# Side-chain replacements in a nanobody against a mycobacterial helix-turn-helix protein

The starting design is a nanobody modelled against a helix-turn-helix domain-containing protein from Mycobacteriaceae.

Target: MTPVSDPSAIDLARRLGSLLAALRQERKLTQEQVAEAAGISRNHLQLLESGLSNRSGAPANPRLSTLIALAQVLGTDVPTVVRSVFNAADSHVPERLEPTIAVWSKELFSQ

Starting nanobody: DVQLVESGGGLVQPGGSLRLSCAASESLFRFFVMAWYRQGPGEQRELVAVITSDGRTEYADSVKGRFTISRDNAKNMVYLLMSNLRPEDTAVYYCNRINGGPWGQGTQVTVSS

Structure prediction before any mutation:
Amino acid sequence: MTPVSDPSAIDLARRLGSLLAALRQERKLTQEQVAEAAGISRNHLQLLESGLSNRSGAPANPRLSTLIALAQVLGTDVPTVVRSVFNAADSHVPERLEPTIAVWSKELFSQ
Amino acid sequence: DVQLVESGGGLVQPGGSLRLSCAASESLFRFFVMAWYRQGPGEQRELVAVITSDGRTEYADSVKGRFTISRDNAKNMVYLLMSNLRPEDTAVYYCNRINGGPWGQGTQVTVSS
Repeated sequence: MTPVSDPSAIDLARRLGSLLAALRQERKLTQEQVAEAAGISRNHLQLLESGLSNRSGAPANPRLSTLIALAQVLGTDVPTVVRSVFNAADSHVPERLEPTIAVWSKELFSQ
Repeated sequence: DVQLVESGGGLVQPGGSLRLSCAASESLFRFFVMAWYRQGPGEQRELVAVITSDGRTEYADSVKGRFTISRDNAKNMVYLLMSNLRPEDTAVYYCNRINGGPWGQGTQVTVSS
């Protein structure tokens, strides 16, 4: 396992949490509003924003489905979030999310 | 508070073109998926076009091939180039983040038959 320019899991979790909180605050949304819309508990979002998982201080490691839901609620997309967390140094990550974007945009237009 | 200022609307003949602009004041603009919406008289607001932060786009079927959404992340701007306009395109046009609010004032587009 030799990640190119990868920060530690702790550093990644902290960057993700900081970004999620910043996007939420820019939108003037509370943790409760975002958590309810994303289908997770408020405590879970609070831990994510602090860089922590539900496991007693371990670094956050949210499921892809949780990231997709949060991105939709916050008005961003997963490729942008992931690129920012890794400082956009790894060009291979965003391309793997293209099918998700297609499904997501179709859902947006059907509403 | 995020402020969204739409402009560029007006009265045009069928078949004409307009370019709408949206100025956003938020510092995290480059992270947001942006969209244009429109609301005709007595209608619900509907999604017209979407653009991701890295420039990928999708369109409502009713406007595909006629409208082009674009963005300039350095200037916090979103654009909608509307071509081959039809009377049914008459609406107030709004930009916003997807799943966003609050809304700006919008810009009126009127296509006279």

Every structure and every effect on binding described here is a computational prediction, with nothing measured. Residues are numbered sequentially along each chain, not by an antibody scheme.

The binder's CDR1 lays L28, F31 and F32 across a helical surface that includes target L19, A22 and L23, while binder V33 makes a backbone-to-backbone hydrogen bond with target G75. In CDR2, S53 hydrogen-bonds to target T80 and D54 forms a salt bridge with target R83. In CDR3, I98 rests against target G75, W104 and L108. Like charges meet where binder E26 approaches target E26 and binder R97 approaches target R27. All replacements below are in the binder.

Mutant 1. L28->V shortens a leucine that lies against target A22, L23 and E26. Predicted binding is reduced, and the nanobody cannot be placed reliably. Valine may lack the reach to cover this patch as well as leucine.

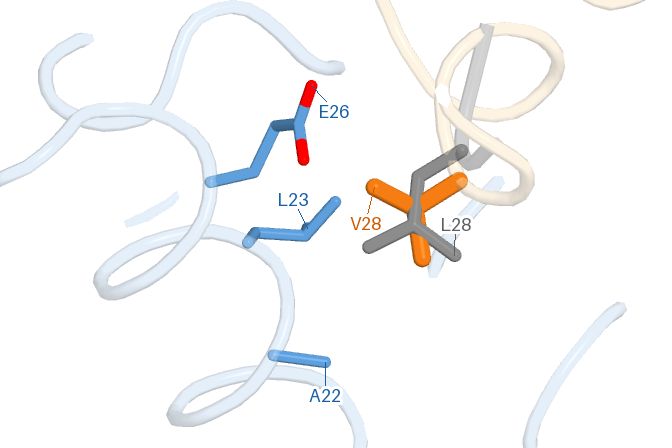
L28->V beside target A22, L23 and E26, with the old side chain in gray, the new one in orange and target residues in blue. Only one of the repeated predictions is pictured each time, with dashes for its possible hydrogen bonds; the text counts only contacts that most of the models share.

Mutant 2. F32->Y adds a hydroxyl to a ring touching target L23, E26, R27 and G75. It scores above the start and becomes the running best. Tyrosine keeps most of that packing and hydrogen-bonds to target E26, as do binder S27 and the L28 backbone. The position seems to suit a ring with a donor for the nearby glutamate.

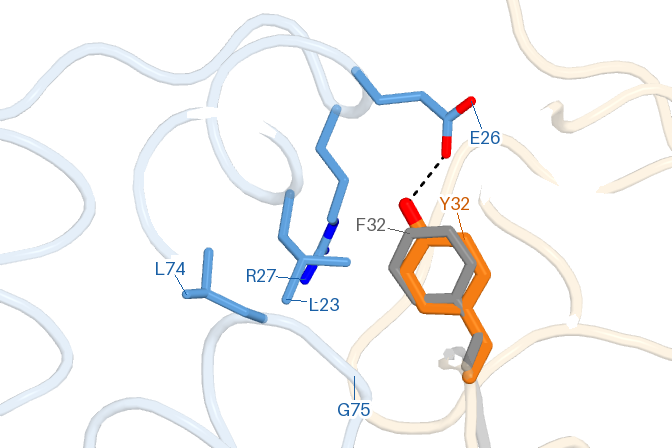
F32->Y among target L23, E26, R27 and G75.

Mutant 3. E26->G removes the charge near target E26, D54->L changes a residue now only grazing target R83, and I98->E replaces a side chain resting on target G75 and L108. Predicted binding is greatly reduced. No dependable pose emerges, so contacts cannot show which replacement is responsible.

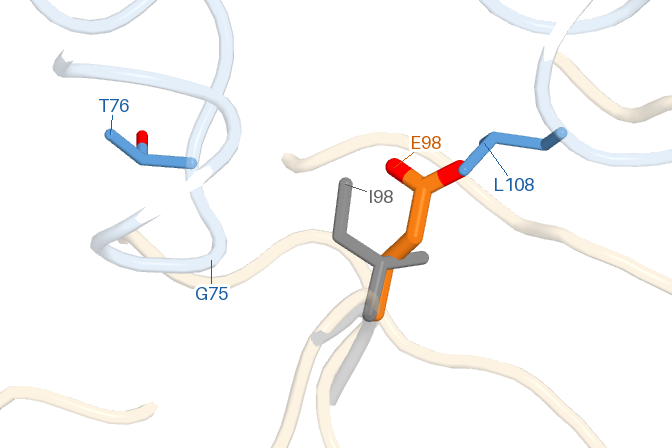
I98->E overlaid on the earlier pose, near target G75, T76 and L108.

Mutant 4. V33->N alters the residue that bonds to the backbone of target G75 and leans on T76 and D77. The mutant comes out far behind in the prediction, with its placement uncertain. A beta-branched side chain probably supports this backbone pairing better than a small polar one.

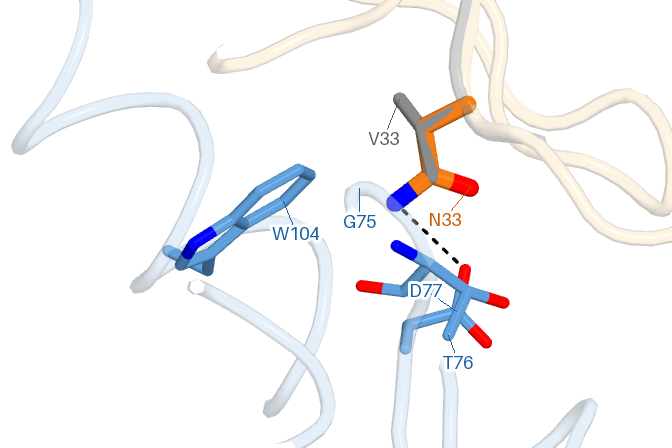
V33->N beside target G75, T76, D77 and W104.

Mutant 5. Y32->F removes the hydroxyl bonded to target E26, R56->S removes an arginine that pairs with target D77 and touches I101, and I98->L reshapes the contact with target G75 and L108. Together they are predicted to diminish binding sharply. No reliable complex results, and losing both polar links is a plausible cause.

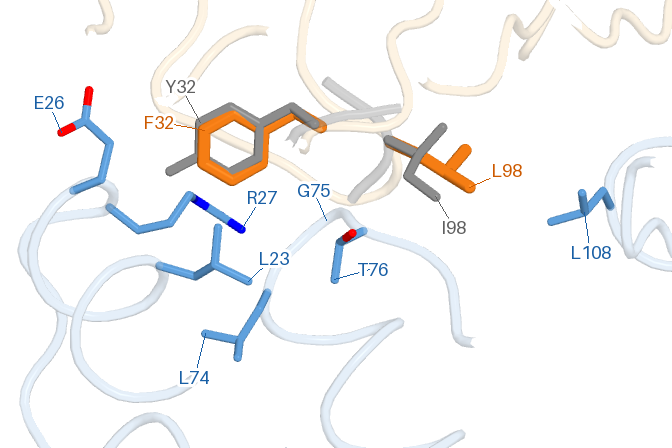
Y32->F and I98->L with target L23, E26, G75 and L108.

Mutant 6. Y32->L gives up the ring on target L23 and E26, D54->E lengthens an acid near target R83, and I98->L again changes the contact with target G75 and L108. This set scores far below the running best and has no settled pose. The missing tyrosine is a suspect, although I98->L is also shared with the previous mutant.

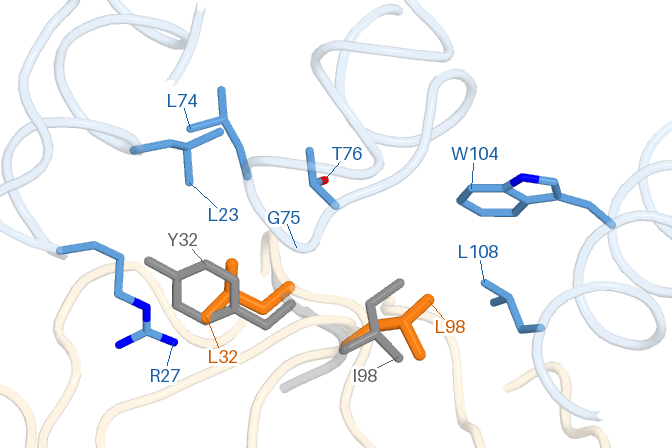
Y32->L and I98->L with target L23, R27, G75 and L108.

Mutant 7. E58->P changes a residue lying on target S105 and F109, R97->Q neutralizes the charge against target R27, and G100->L adds bulk where glycine skims that same arginine. The combination is predicted to be strongly deleterious. Its pose is unresolved, but adding a proline and removing a glycine could each distort the binder's backbone.

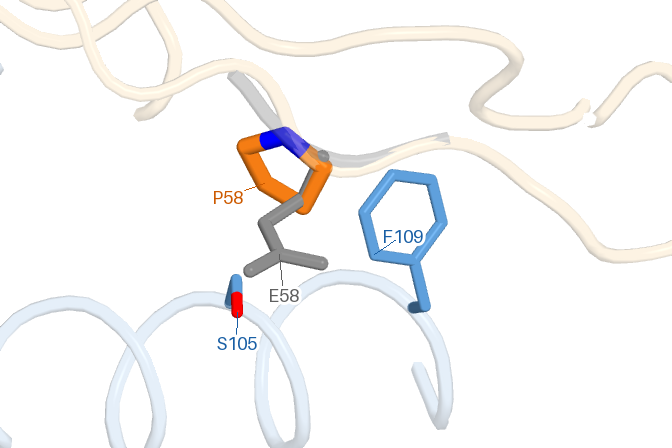
E58->P overlaid on the earlier pose, near target S105 and F109.

Mutant 8. G100->A adds only a methyl group to the glycine skimming target R27. Predicted binding is reduced. Alanine makes the same marginal contact, so the interface offers no explanation; the loop may need glycine's flexibility.

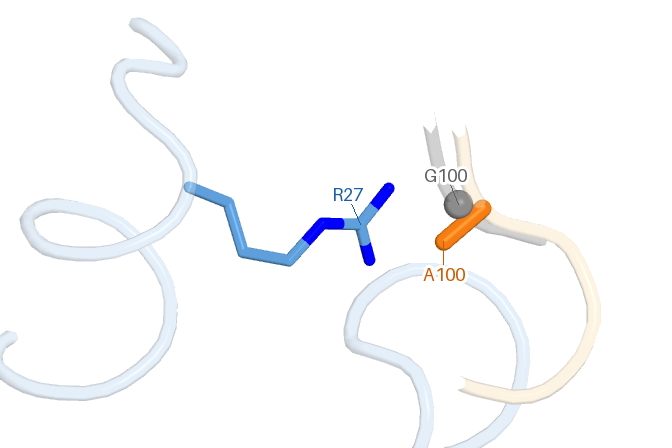
G100->A next to target R27.

Mutant 9. E26->G removes the acid near target E26, V33->I enlarges the residue on target G75, T76 and D77, and I98->E puts a charge where isoleucine meets target G75 and L108. Predicted binding is improved, and all three are carried forward. In a shifted pose, I33 keeps valine's contacts, while E98 only brushes target R27 and G75. Binder V2 now touches target E26, but binder S27 and L28 lose their hydrogen bonds to it. Relief of charge repulsion and a fuller fit at position 33 may both contribute. E26->G and I98->E also appeared in mutant 3, so their companions matter.

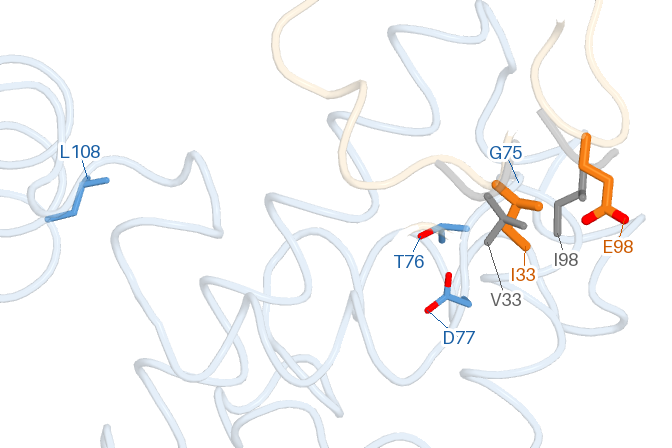
V33->I and I98->E with target G75, T76, D77 and L108.

Mutant 10. L28->V and Y32->S shrink two residues covering target L23 and E26, and R56->V replaces an arginine now at the fringe of target D77 and P79. The mutant scores below the running best. The nanobody shifts, with V28 keeping leucine's partners, V56 meeting target P99 and binder D1 forming a salt bridge with target K28. S32 hardly reaches the target, and the new contacts probably cannot make up for the lost ring.

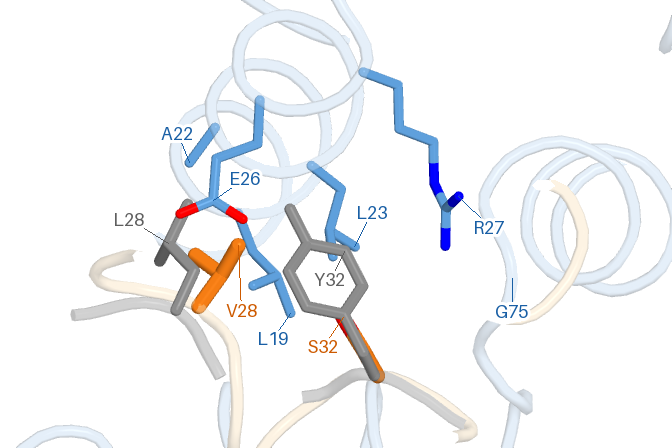
L28->V and Y32->S near target A22, L23 and E26, with the old binder overlaid on the new pose.

Mutant 11. F31->Y adds a hydroxyl to the ring on target L19, T80 and S84, I33->D puts an acid against target T76 and D77, and R97->E reverses the charge near target R27. Predicted binding is severely reduced, with no trustworthy pose. Repulsion between D33 and target D77 is one plausible cause, and a poorly accommodated hydroxyl is another.

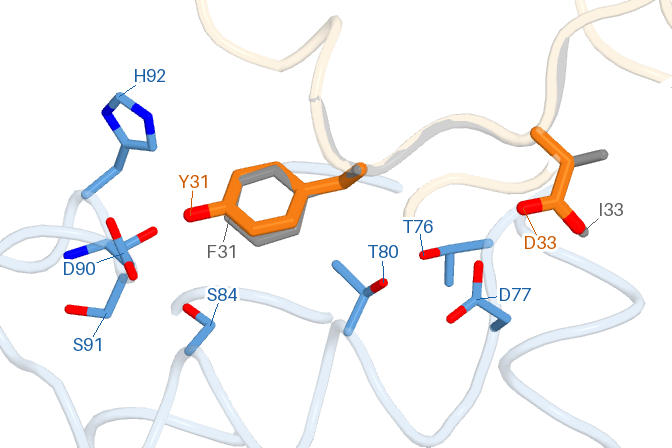
F31->Y and I33->D overlaid on the earlier pose, near target T76, D77, T80 and S84.

Mutant 12. I33->R brings a positive charge to target T76 and D77, T52->F enlarges a residue just within reach of D77, and E98->G removes a side chain brushing target R27 and G75. The trio comes out behind in the prediction. Yet R33 keeps the backbone bond and gains a salt bridge to target D77, which F52 also touches. These contacts do not explain the loss, though giving up beta-branching at position 33 might.

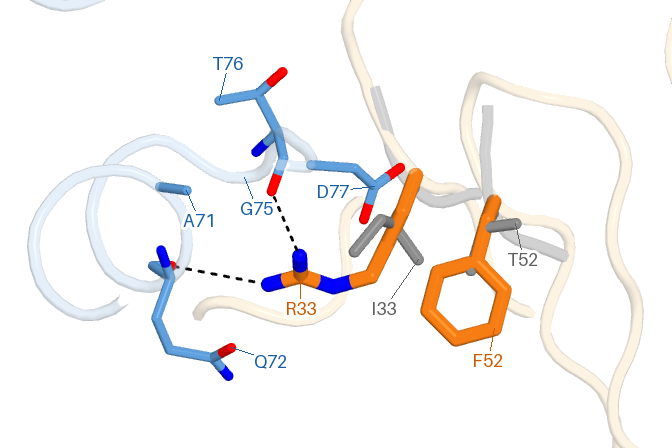
I33->R and T52->F with target G75, T76 and D77.

Mutant 13. T52->K places a lysine at the edge of target D77, and S53->G removes a serine hydrogen-bonded to target T80. The pair is predicted to boost binding and joins the running best. Both new residues make only glancing contact, while binder F31 regains a contact with target L23. Attraction between the lysine and target D77, or better seating of CDR1, may account for the gain.

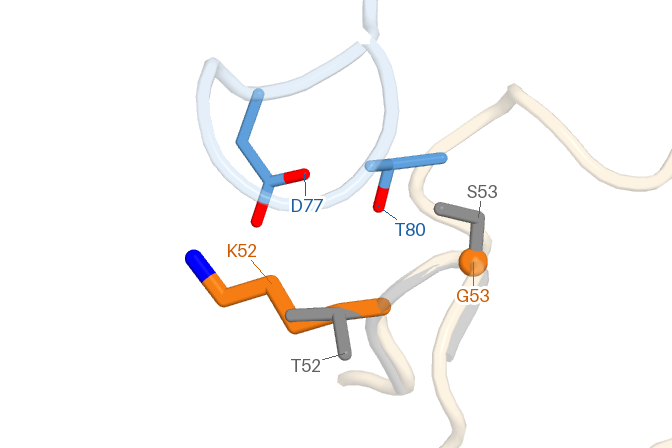
S53->G and T52->K near target D77 and T80, with the old binder overlaid on the new pose.

Mutant 14. R30->M replaces an arginine that hydrogen-bonds to the backbone of target D90. It scores far below the running best. Methionine merely grazes target T80, and its side chain cannot donate a hydrogen bond, which suggests that arginine's bond or charge matters here.

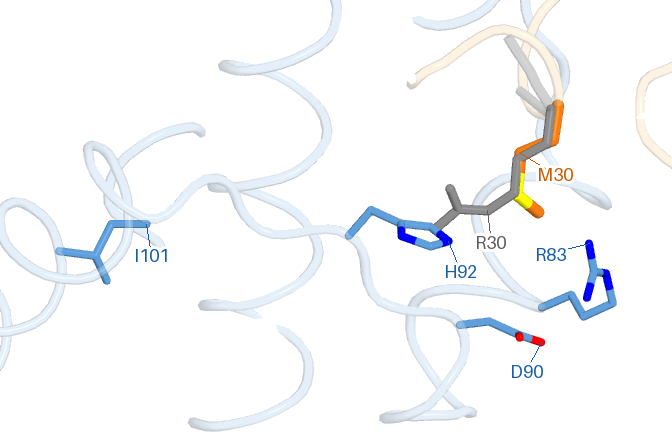
R30->M near target R83, D90, H92 and I101.

Mutant 15. T57->A trims a residue with no consistent target contact. Predicted binding is essentially unchanged, and the running best keeps threonine. Alanine also stays clear of the target, which probably explains the tolerance.

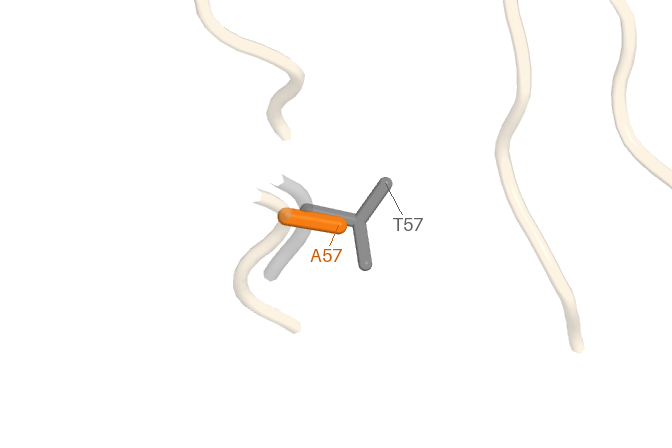
T57->A, with no target residue close enough to draw.

Mutant 16. R30->Y replaces the arginine bonded to target D90, Y32->W enlarges the ring on target L23, E26 and R27, and G53->K adds a long side chain beside target T80. The prediction puts this mutant far behind, without a clear binding geometry. Losing the arginine could be enough, given mutant 14, but tryptophan or lysine may also crowd the interface.

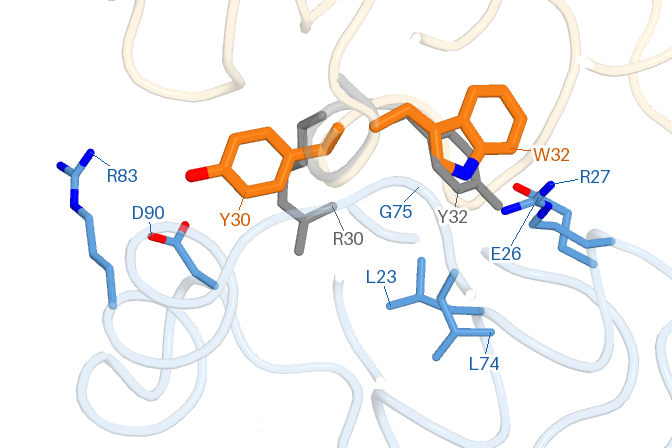
Y32->W and R30->Y overlaid on the earlier pose, near target L23, E26, R83 and D90.

Mutant 17. G53->S restores serine where glycine lightly touches target T80. The replacement is predicted to be neutral, so glycine stays. The hydrogen bond to target T80 returns but appears to add little, which points to lysine as the likelier source of the gain in mutant 13.

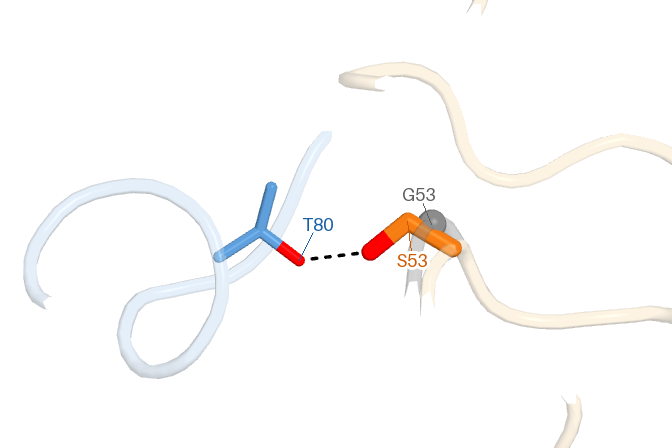
G53->S next to target T80.

Mutant 18. R30->T shortens the residue bonded to target D90, N99->S changes one hydrogen-bonded to target R27 and Q72, and G100->E adds an acid at the edge of R27. Predicted binding is reduced. The pose moves and E100 forms a salt bridge with target R27, but T30 only skims target T80 and S99 loses steady contact. The new ion pair apparently does not repay the lost hydrogen bonds.

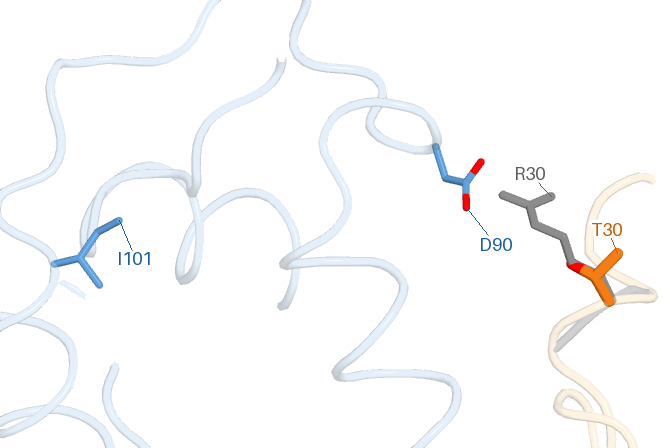
R30->T near target D90 and I101.

Mutant 19. K52->T restores threonine at the margin of target D77, D54->L replaces an acid that scarcely reaches target P79 and T80, and T57->A trims a residue away from the target. The set is predicted to be beneficial and becomes the running best. In a shifted pose, T52 rests on target D77 and L54 covers target P79, T80 and R83, although binder R56 loses a salt bridge to D77. Leucine's nonpolar packing is the likeliest source of the gain, but it is never tested alone.

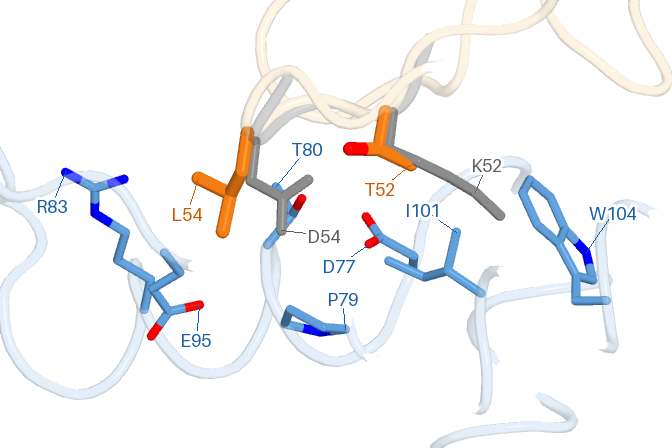
D54->L and K52->T near target D77, P79, T80 and R83, with the old binder overlaid on the new pose.

Mutant 19 is the overall best, scoring far above the start with a confidently predicted interface. It carries E26->G, F32->Y, V33->I, S53->G, D54->L, T57->A and I98->E.

Final nanobody: DVQLVESGGGLVQPGGSLRLSCAASGSLFRFYIMAWYRQGPGEQRELVAVITGLGRAEYADSVKGRFTISRDNAKNMVYLLMSNLRPEDTAVYYCNRENGGPWGQGTQVTVSS

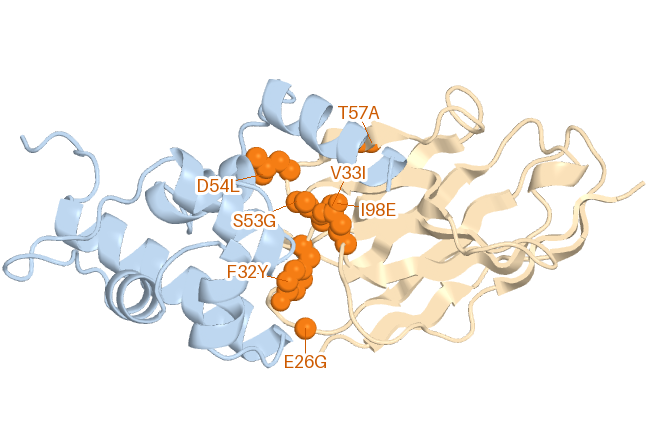
The final complex, with the target in pale blue, the binder in pale orange and side chains that differ from the start as orange spheres.

Against this target, the predictions favor an interface carried by CDR1. Binder L28 and F31 supply nonpolar bulk around target L23, and Y32 combines ring packing with a hydrogen bond to target E26. Position 33 does best with a beta-branched hydrophobic residue whose backbone pairs with target G75. Arginine is favored at position 30, although its bond to target D90 is not among the final model's main contacts. Outside CDR1, the preferred design places L54 over target P79, T80 and R83 and keeps N99 and G100 beside target R27, while positions 53 and 57 tolerate the small residues tried.

The predictions argue against shortening L28, replacing R30, putting a polar residue at position 33 or enlarging G100. With less certainty, they also disfavor losing the ring at position 32 or keeping an acid at binder position 26. An added salt bridge does not ensure better predicted binding, and context matters throughout: all three replacements of mutant 3, which scores far below its parent, are present in the best design.